The starting design was a 78-residue helical minibinder set against a bacterial cupin type-2 domain-containing protein.

Target sequence: MSVARHPRPPELEGVKKEEIVGKYVARFSDRQADWEAFEDAKIEGWKRAQHRFIGAGGSGKHDEQNVIPARAHTLSIMFVEPGQGNAPHTHEVEETFFVLKGHLDAFVEDDDGTRTTVRLGPWDCISCPPGVIHGYDNNSLEPVWFQVMLGKGRPEAMGYTDDELYQRRDAHLKEVSK

Starting binder sequence: SRIVSWPELLKIASRMFIKAAGSKYLDEFKAELNRRYAELKASGKEDPTDNDVLARLIRETIADFRAKYGTDSPLYRR

Backbone model:
Amino acid sequence: MSVARHPRPPELEGVKKEEIVGKYVARFSDRQADWEAFEDAKIEGWKRAQHRFIGAGGSGKHDEQNVIPARAHTLSIMFVEPGQGNAPHTHEVEETFFVLKGHLDAFVEDDDGTRTTVRLGPWDCISCPPGVIHGYDNNSLEPVWFQVMLGKGRPEAMGYTDDELYQRRDAHLKEVSK
Amino acid sequence: SRIVSWPELLKIASRMFIKAAGSKYLDEFKAELNRRYAELKASGKEDPTDNDVLARLIRETIADFRAKYGTDSPLYRR
């Protein structure tokens, strides 16, 4: 006989292995690139595609089918072409970037808006603590692919430091939630 | 997403420049980048078709413009 050493949460009691795999496995081939996931991503210079695996990330698309239900974190794969990136922002939780292919210039900023940039290549990682202003650019001539994790199952959308982007973010969130 | 020509690369470099330094000196930037590219080809020291070489050339040129002229980009703070 075998014994499960850790209890399941109540909603998984009696759930069989086939249903577990059907719900908690996500394949890249089943993802669609989402170029409209973020308000800054609609603007030249910050265009990128989100591929959602666990939860919605910062997209606000919490009711999407065919995504692993988030518990303690979200996980996405981001695709960024040369000359594109992500506007400076904060989150209320940790956000990590783990580079899979290509190069990513990740930056952090002090409250006075001055920044430091680090160049990350394949298998490099940055963790952005809560409240630290950060973002990234692809300053290479090849695409970059990287994993994004947010340290909460249902994180808030990006806290852009630019007032116009922040106001547009609020309008976007109301539209997605309708 | 392979870069196959200098005109396409110059479009990408212009995008990077506008984001990092603003548009005020874009024409001067393009002229300088063209000069540096010609010099790189003539030198024979590095592969002028290597994307890492070309990306470094672009980043160095942008950094030089920021050092000399600053930035009017609202996205970059000092």

Along the binder's first helix, Leu9 rested on the target's Leu141, Ile12 on Pro82, and Met16 on Pro82, Gly83 and Asn139. Binder Arg15 formed a salt bridge with the target's Glu44, while binder Lys19 paired with Asp137 and hydrogen bonded to the target's backbone.

The third helix gathered Asn51, Ala55 and Ile58 around the target's Leu141, and placed Arg59 against the target's Asn139. In the binder's tail, Leu75 and Tyr76 met a patch formed by target residues Trp46 and Arg115. All structures and binding effects described here are computed predictions that only experiments could confirm.

## Trial 1: M16N

M16N underperformed the starting design in silico by a wide margin. Methionine had extended from the first helix to cover the target's Pro82, Gly83 and Asn139, but with asparagine the binder could not be placed reliably. A shorter, polar side chain was probably a poor partner for the proline ring and the backbone beside it.

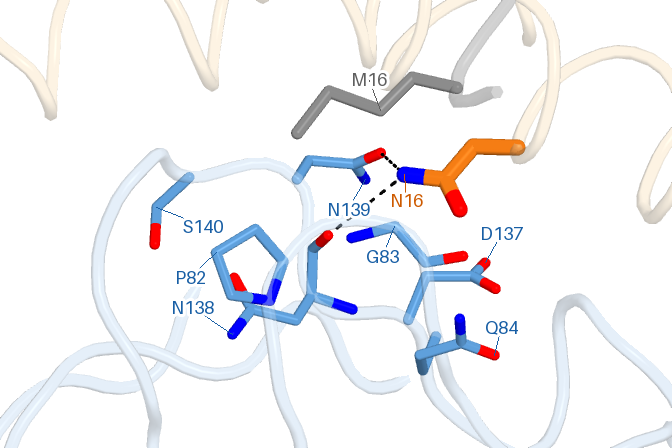
M16N, with the old side chain in gray, the new one in orange, and target residues including Pro82, Gly83 and Asn139 in blue. Only one of the repeated predictions is pictured each time, with dashes for its possible hydrogen bonds; the text counts only contacts that most of the models share.

## Trial 2: L75Y

L75Y far outperformed the starting design in silico and became the current lead. Leucine in the binder's tail had leaned on the target's Trp46 while its backbone hydrogen bonded to Arg115. Tyrosine kept both interactions and also reached the target's Asp162, and binder Ile12 gained contact with Leu141. The broader aromatic side chain may have filled the space beside the tryptophan more fully.

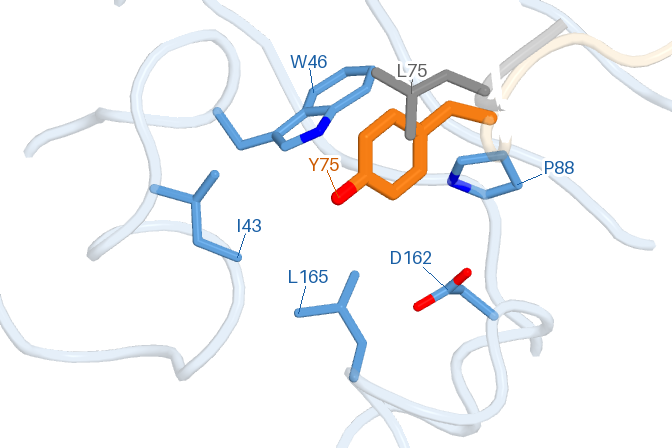
L75Y among target residues including Trp46, Pro88 and Asp162.

## Trial 3: I12R

I12R heavily underperformed the current lead in silico. Isoleucine on the first helix had touched both Pro82 and Leu141 of the target, whereas the arginine variant had no dependable binding pose. Placing a long, charged side chain between these nonpolar residues probably cost it favorable interactions with water and offered little in return.

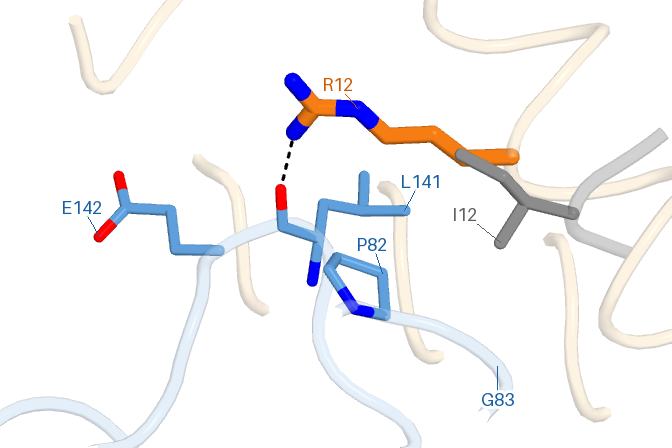
I12R beside the target's Pro82, Gly83, Leu141 and Glu142.

## Trial 4: I12F

At the same position, I12F also underperformed the current lead severely in silico. Isoleucine's contacts with the target's Pro82 and Leu141 gave way to an uncertain placement of the whole binder. Since phenylalanine is nonpolar too, hydrophobicity was apparently not enough. Both replacements were larger than isoleucine, which suggested a site with limited room.

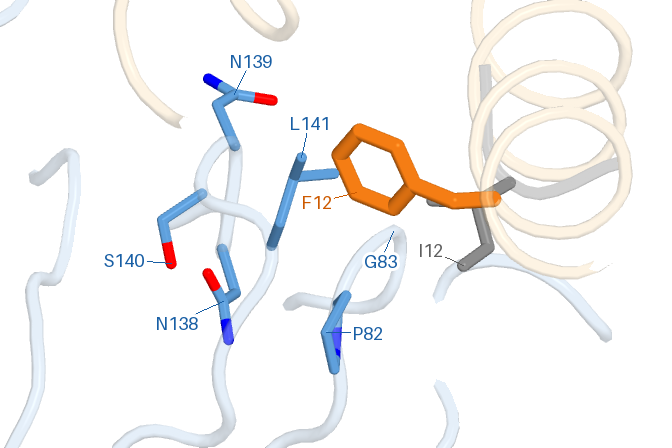
I12F near target residues including Pro82, Asn139 and Leu141.

## Trial 5: R15I

R15I outperformed the current lead in silico and was carried forward with L75Y. Arginine on the first helix had lain against the target's Glu44, Gly45 and Gly83, with a salt bridge to Glu44 and a hydrogen bond to the backbone of Pro82. Isoleucine simply rested on Glu44 and Gly83. Elsewhere, binder Arg59 gained contact with the target's Arg119, and binder Met16 lost touch with Gly83.

These contacts did not readily explain the gain. One possibility is that arginine's polar bonds had not repaid the cost of holding such a flexible, well-hydrated side chain in place.

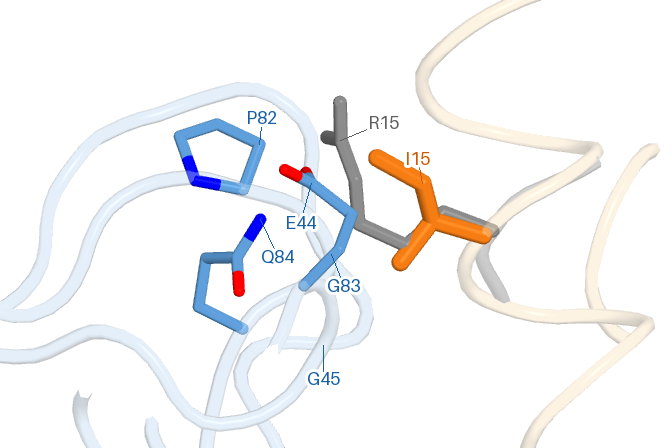
R15I next to target residues including Glu44, Pro82 and Gly83.

## Trial 6: Y76R

With Y76R, the binder underperformed the current lead in silico. Tyrosine in the tail had lain against the target's Arg115, but arginine found no lasting contact, and the neighboring binder Tyr75 lost its backbone hydrogen bond to Arg115. An aromatic ring can sit comfortably against an arginine, whereas a second positive charge may have pushed the tail away.

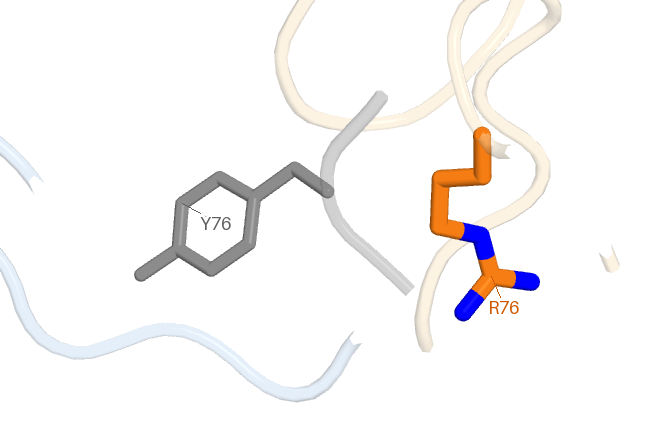
Y76R, with the old binder laid onto the new pose and no target residue close enough to be drawn.

## Trial 7: R2H

R2H performed about as well as the current lead in silico and was not kept. Near the binder's N-terminus, arginine had only grazed the target's Glu142, and histidine did the same. The opposite charges of arginine and glutamate seemed to have counted for little in such a marginal contact.

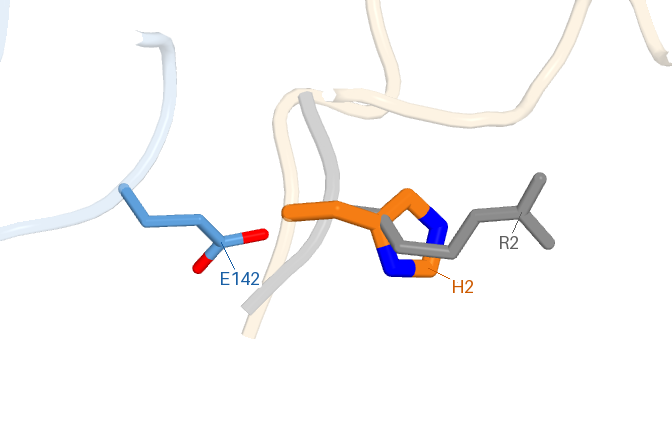
R2H near the target's Glu142.

## Trial 8: K19M

The K19M replacement underperformed the current lead in silico by a large margin. Lysine on the first helix had formed a salt bridge with the target's Asp137, hydrogen bonded to the backbones of Gly45 and Gly83, and pressed against Gly45 and Trp46. The methionine variant yielded no trustworthy pose. Methionine approximates lysine's length but lacks its charged amino group, so that tip was probably the important part.

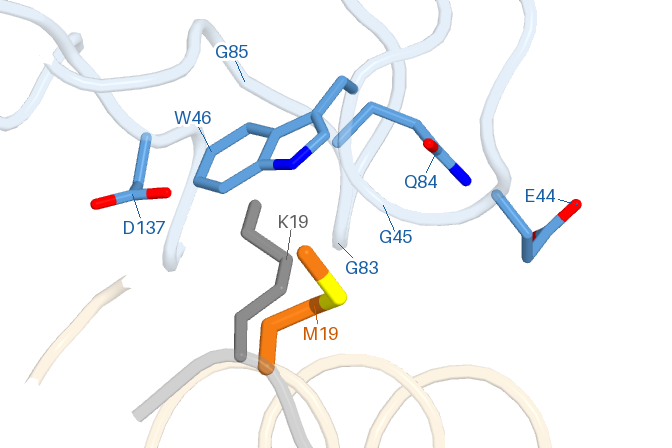
K19M among target residues including Gly45, Trp46, Gly83 and Asp137.

## Trial 9: K19V

K19V likewise greatly underperformed the current lead in silico. Where lysine had linked the target's Asp137, Gly45 and Gly83, valine left the binder without a clear position. Its short, branched side chain cannot donate hydrogen bonds or pair with an acid, and its modest fit to helices may have added to the loss.

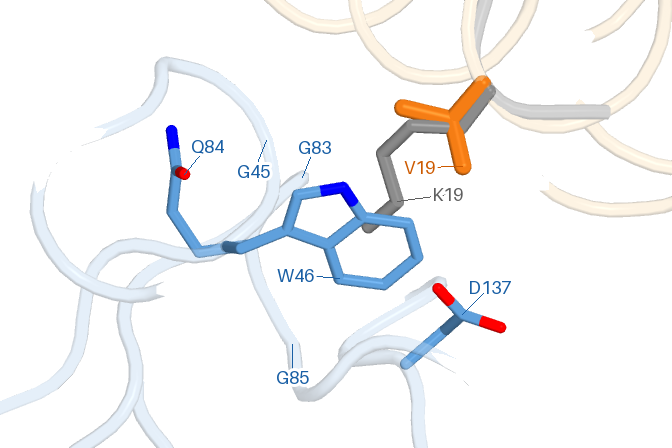
K19V laid onto the earlier design's pose, with target residues including Gly45, Gly83 and Asp137.

## Trial 10: N51V

N51V came out level with the current lead in silico, and asparagine stayed. On the third helix, asparagine had touched the target's Leu141 and hydrogen bonded to Glu142. Valine made contact with both but gave up the hydrogen bond, and binder Asp52 came near the similarly charged Glu142. Either these changes offset one another or the hydrogen bond had contributed little.

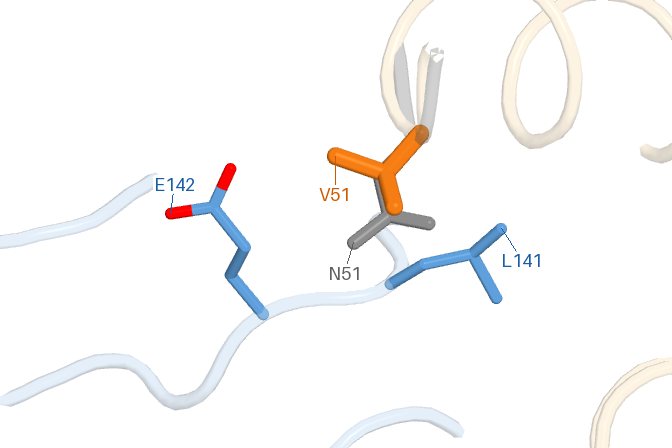
N51V beside the target's Leu141 and Glu142.

## Trial 11: R35K

R35K made no appreciable difference in silico, leaving the current lead unchanged. Neither arginine nor lysine at this second-helix position engaged the target consistently, although binder Ile3 lost its contact with the target's Leu141. A replacement that preserved charge away from the interface presumably had little to disturb.

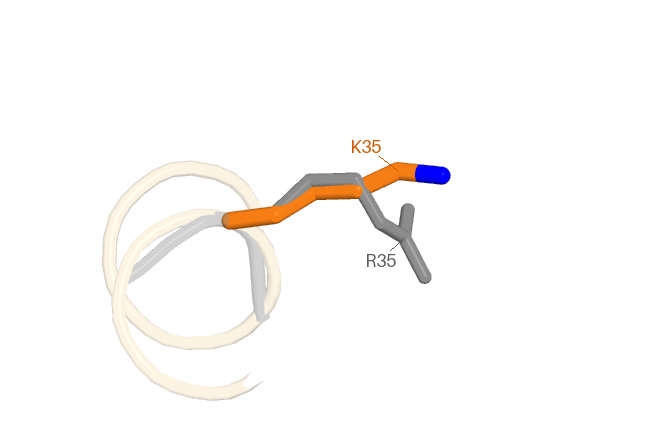
R35K, with no target residue near enough to be drawn.

## Trial 12: K19S

In silico, K19S sharply underperformed the current lead, and the binder's placement became unreliable. Serine can donate a hydrogen bond, but it is uncharged and was probably too short to replace lysine's bonds to the target's Asp137, Gly45 and Gly83. Together with methionine and valine, it pointed to a need for a positive charge on a long side chain.

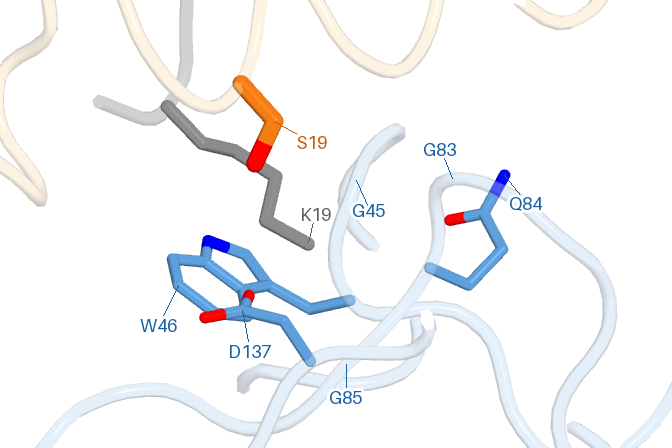
K19S with target residues including Gly45, Gly83 and Asp137.

## Trial 13: I58W

I58W roughly matched the current lead in silico and was not adopted. Isoleucine on the third helix had touched only the target's Leu141, while tryptophan spread over Asn139, Ser140 and Leu141 and hydrogen bonded to Asn139.

Other contacts shifted too. Binder Ser1, Val4 and Met16 gained interactions with the target's Glu142, Leu141 and Gly83, respectively, but binder Ile3 and Ile12 came off Leu141, and Ala55 came off Ser140. The large ring appeared to redistribute contacts without a net benefit.

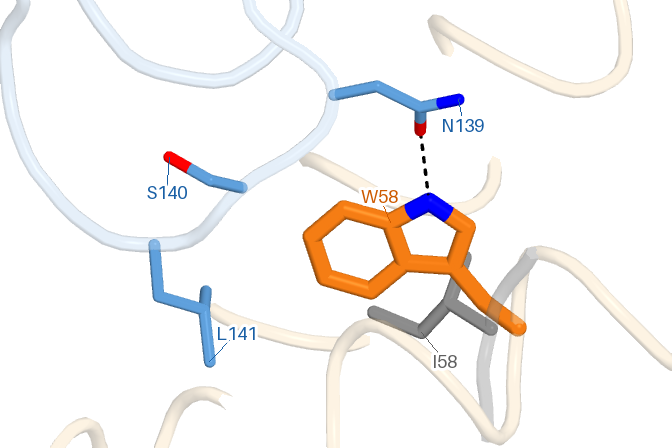
I58W alongside the target's Asn139, Ser140 and Leu141.

## Trial 14: V4L

V4L outperformed the current lead in silico and joined R15I and L75Y. In the binder's N-terminal loop, valine had made no persistent contact with the target. Leucine reached the target's Leu141 as binder Ile3 let go of it, and binder Ser1 gained a hydrogen bond to Glu142. The extra carbon plausibly allowed a better nonpolar fit and helped settle the end of the chain.

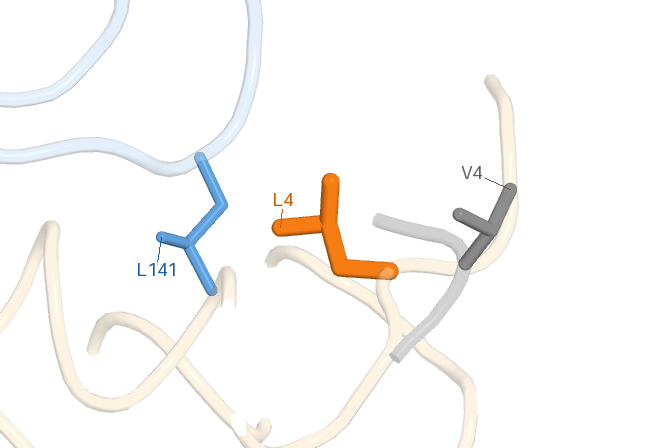
V4L near the target's Leu141, with the old binder laid onto the new pose.

## Trial 15: N51E

N51E underperformed the current lead in silico. Glutamate still touched the target's Leu141, but it exchanged asparagine's hydrogen bond to Glu142 for a close approach of negative charges. Binder Ser1, Leu4 and Ala55 also lost their respective contacts with Glu142, Leu141 and Ser140. Because valine had given up the same hydrogen bond without a penalty, repulsion was the likelier cause.

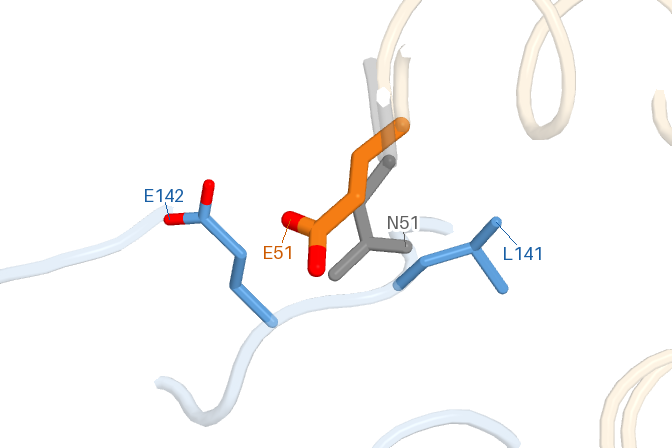
N51E next to the target's Leu141 and Glu142.

## Trial 16: L9G

L9G was on a par with the current lead in silico and was not carried forward. Leucine on the first helix had by now only brushed the target's Leu141, and glycine made no stable contact. Binder Leu54 picked up contact with Leu141, and Lys19 added a hydrogen bond to the backbone of the target's Gln84. The leucine seemed dispensable for predicted binding, although glycine generally makes helices less stable.

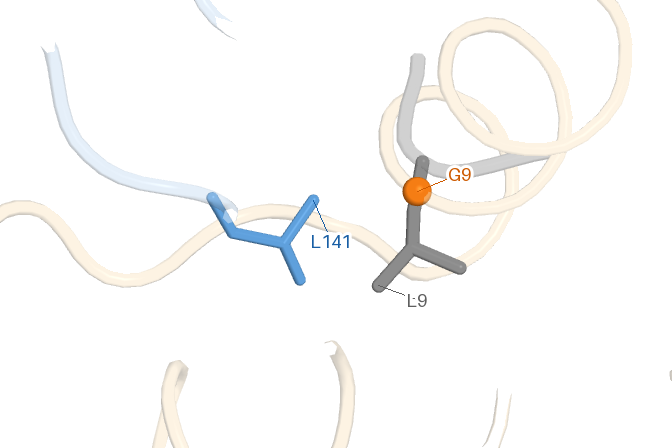
L9G near the target's Leu141.

## Trial 17: Y75F

Y75F performed much like the current lead in silico, so tyrosine remained. In that lead, tyrosine touched the target's Trp46 and made a backbone hydrogen bond to Arg115. Phenylalanine preserved both and added contacts with the target's Pro88, Asp162 and Leu165, while binder Lys19 gained a bond to the backbone of Gln84. The added contacts brought no clear benefit, and the tie suggested that the ring mattered more than the hydroxyl.

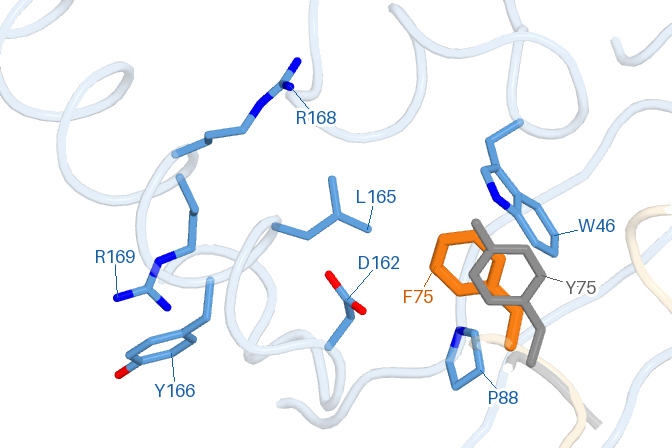
Y75F among target residues including Trp46, Pro88, Asp162 and Leu165.

## Trial 18: I15T

I15T held about even with the current lead in silico and was not retained. Isoleucine had rested on the target's Glu44 and Gly83, whereas threonine touched and hydrogen bonded to Glu44. Binder Arg78 also gained a hydrogen bond to the backbone of the target's Asp112. Since a polar residue served equally well, isoleucine's advantage over arginine may have come from compactness or lack of charge more than hydrophobicity.

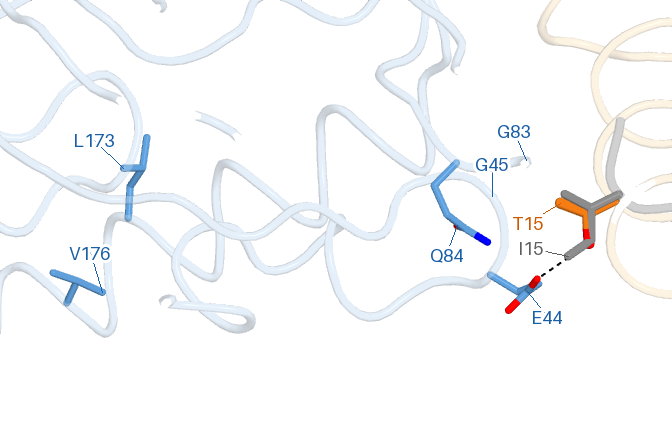
I15T with target residues including Glu44, Gly83, Leu173 and Val176.

## The final design and what the target favored

The best design overall was V4L/R15I/L75Y, which far outperformed the starting design in silico and had a confidently predicted interface.

Final binder sequence: SRILSWPELLKIASIMFIKAAGSKYLDEFKAELNRRYAELKASGKEDPTDNDVLARLIRETIADFRAKYGTDSPYYRR

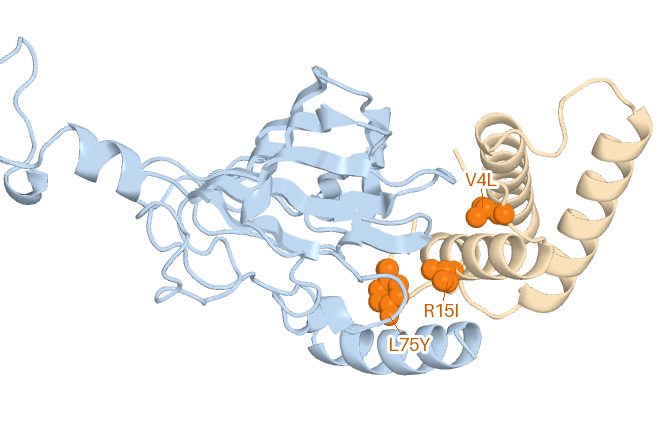
The whole final complex, with the target in pale blue, the binder in pale orange and the V4L/R15I/L75Y side chains as orange spheres.

The predictions favored an interface built on the binder's first helix. Position 19 needed lysine's long, charged side chain to meet the target's Asp137 and nearby backbone, and methionine, valine and serine were all poor substitutes. Isoleucine suited position 12, between the target's Pro82 and Leu141, far better than larger residues, and methionine suited position 16 far better than asparagine. At position 15, facing the target's Glu44, a compact, uncharged isoleucine or threonine was preferred.

Around the target's Leu141, the predictions favored a nonpolar rim, with binder Leu4 joining Ala55 and either isoleucine or tryptophan at position 58. Position 51 accepted asparagine or valine. In the tail, they favored an aromatic ring at position 75 against the target's Trp46 and tyrosine at position 76 against Arg115. Binder positions 2, 9 and 35 tolerated the replacements tried.

The changes to avoid, on these predictions, were removing the charge at position 19, crowding position 12, putting a short polar residue at position 16, and introducing like charges at position 51 beside the target's Glu142 or at position 76 beside its Arg115.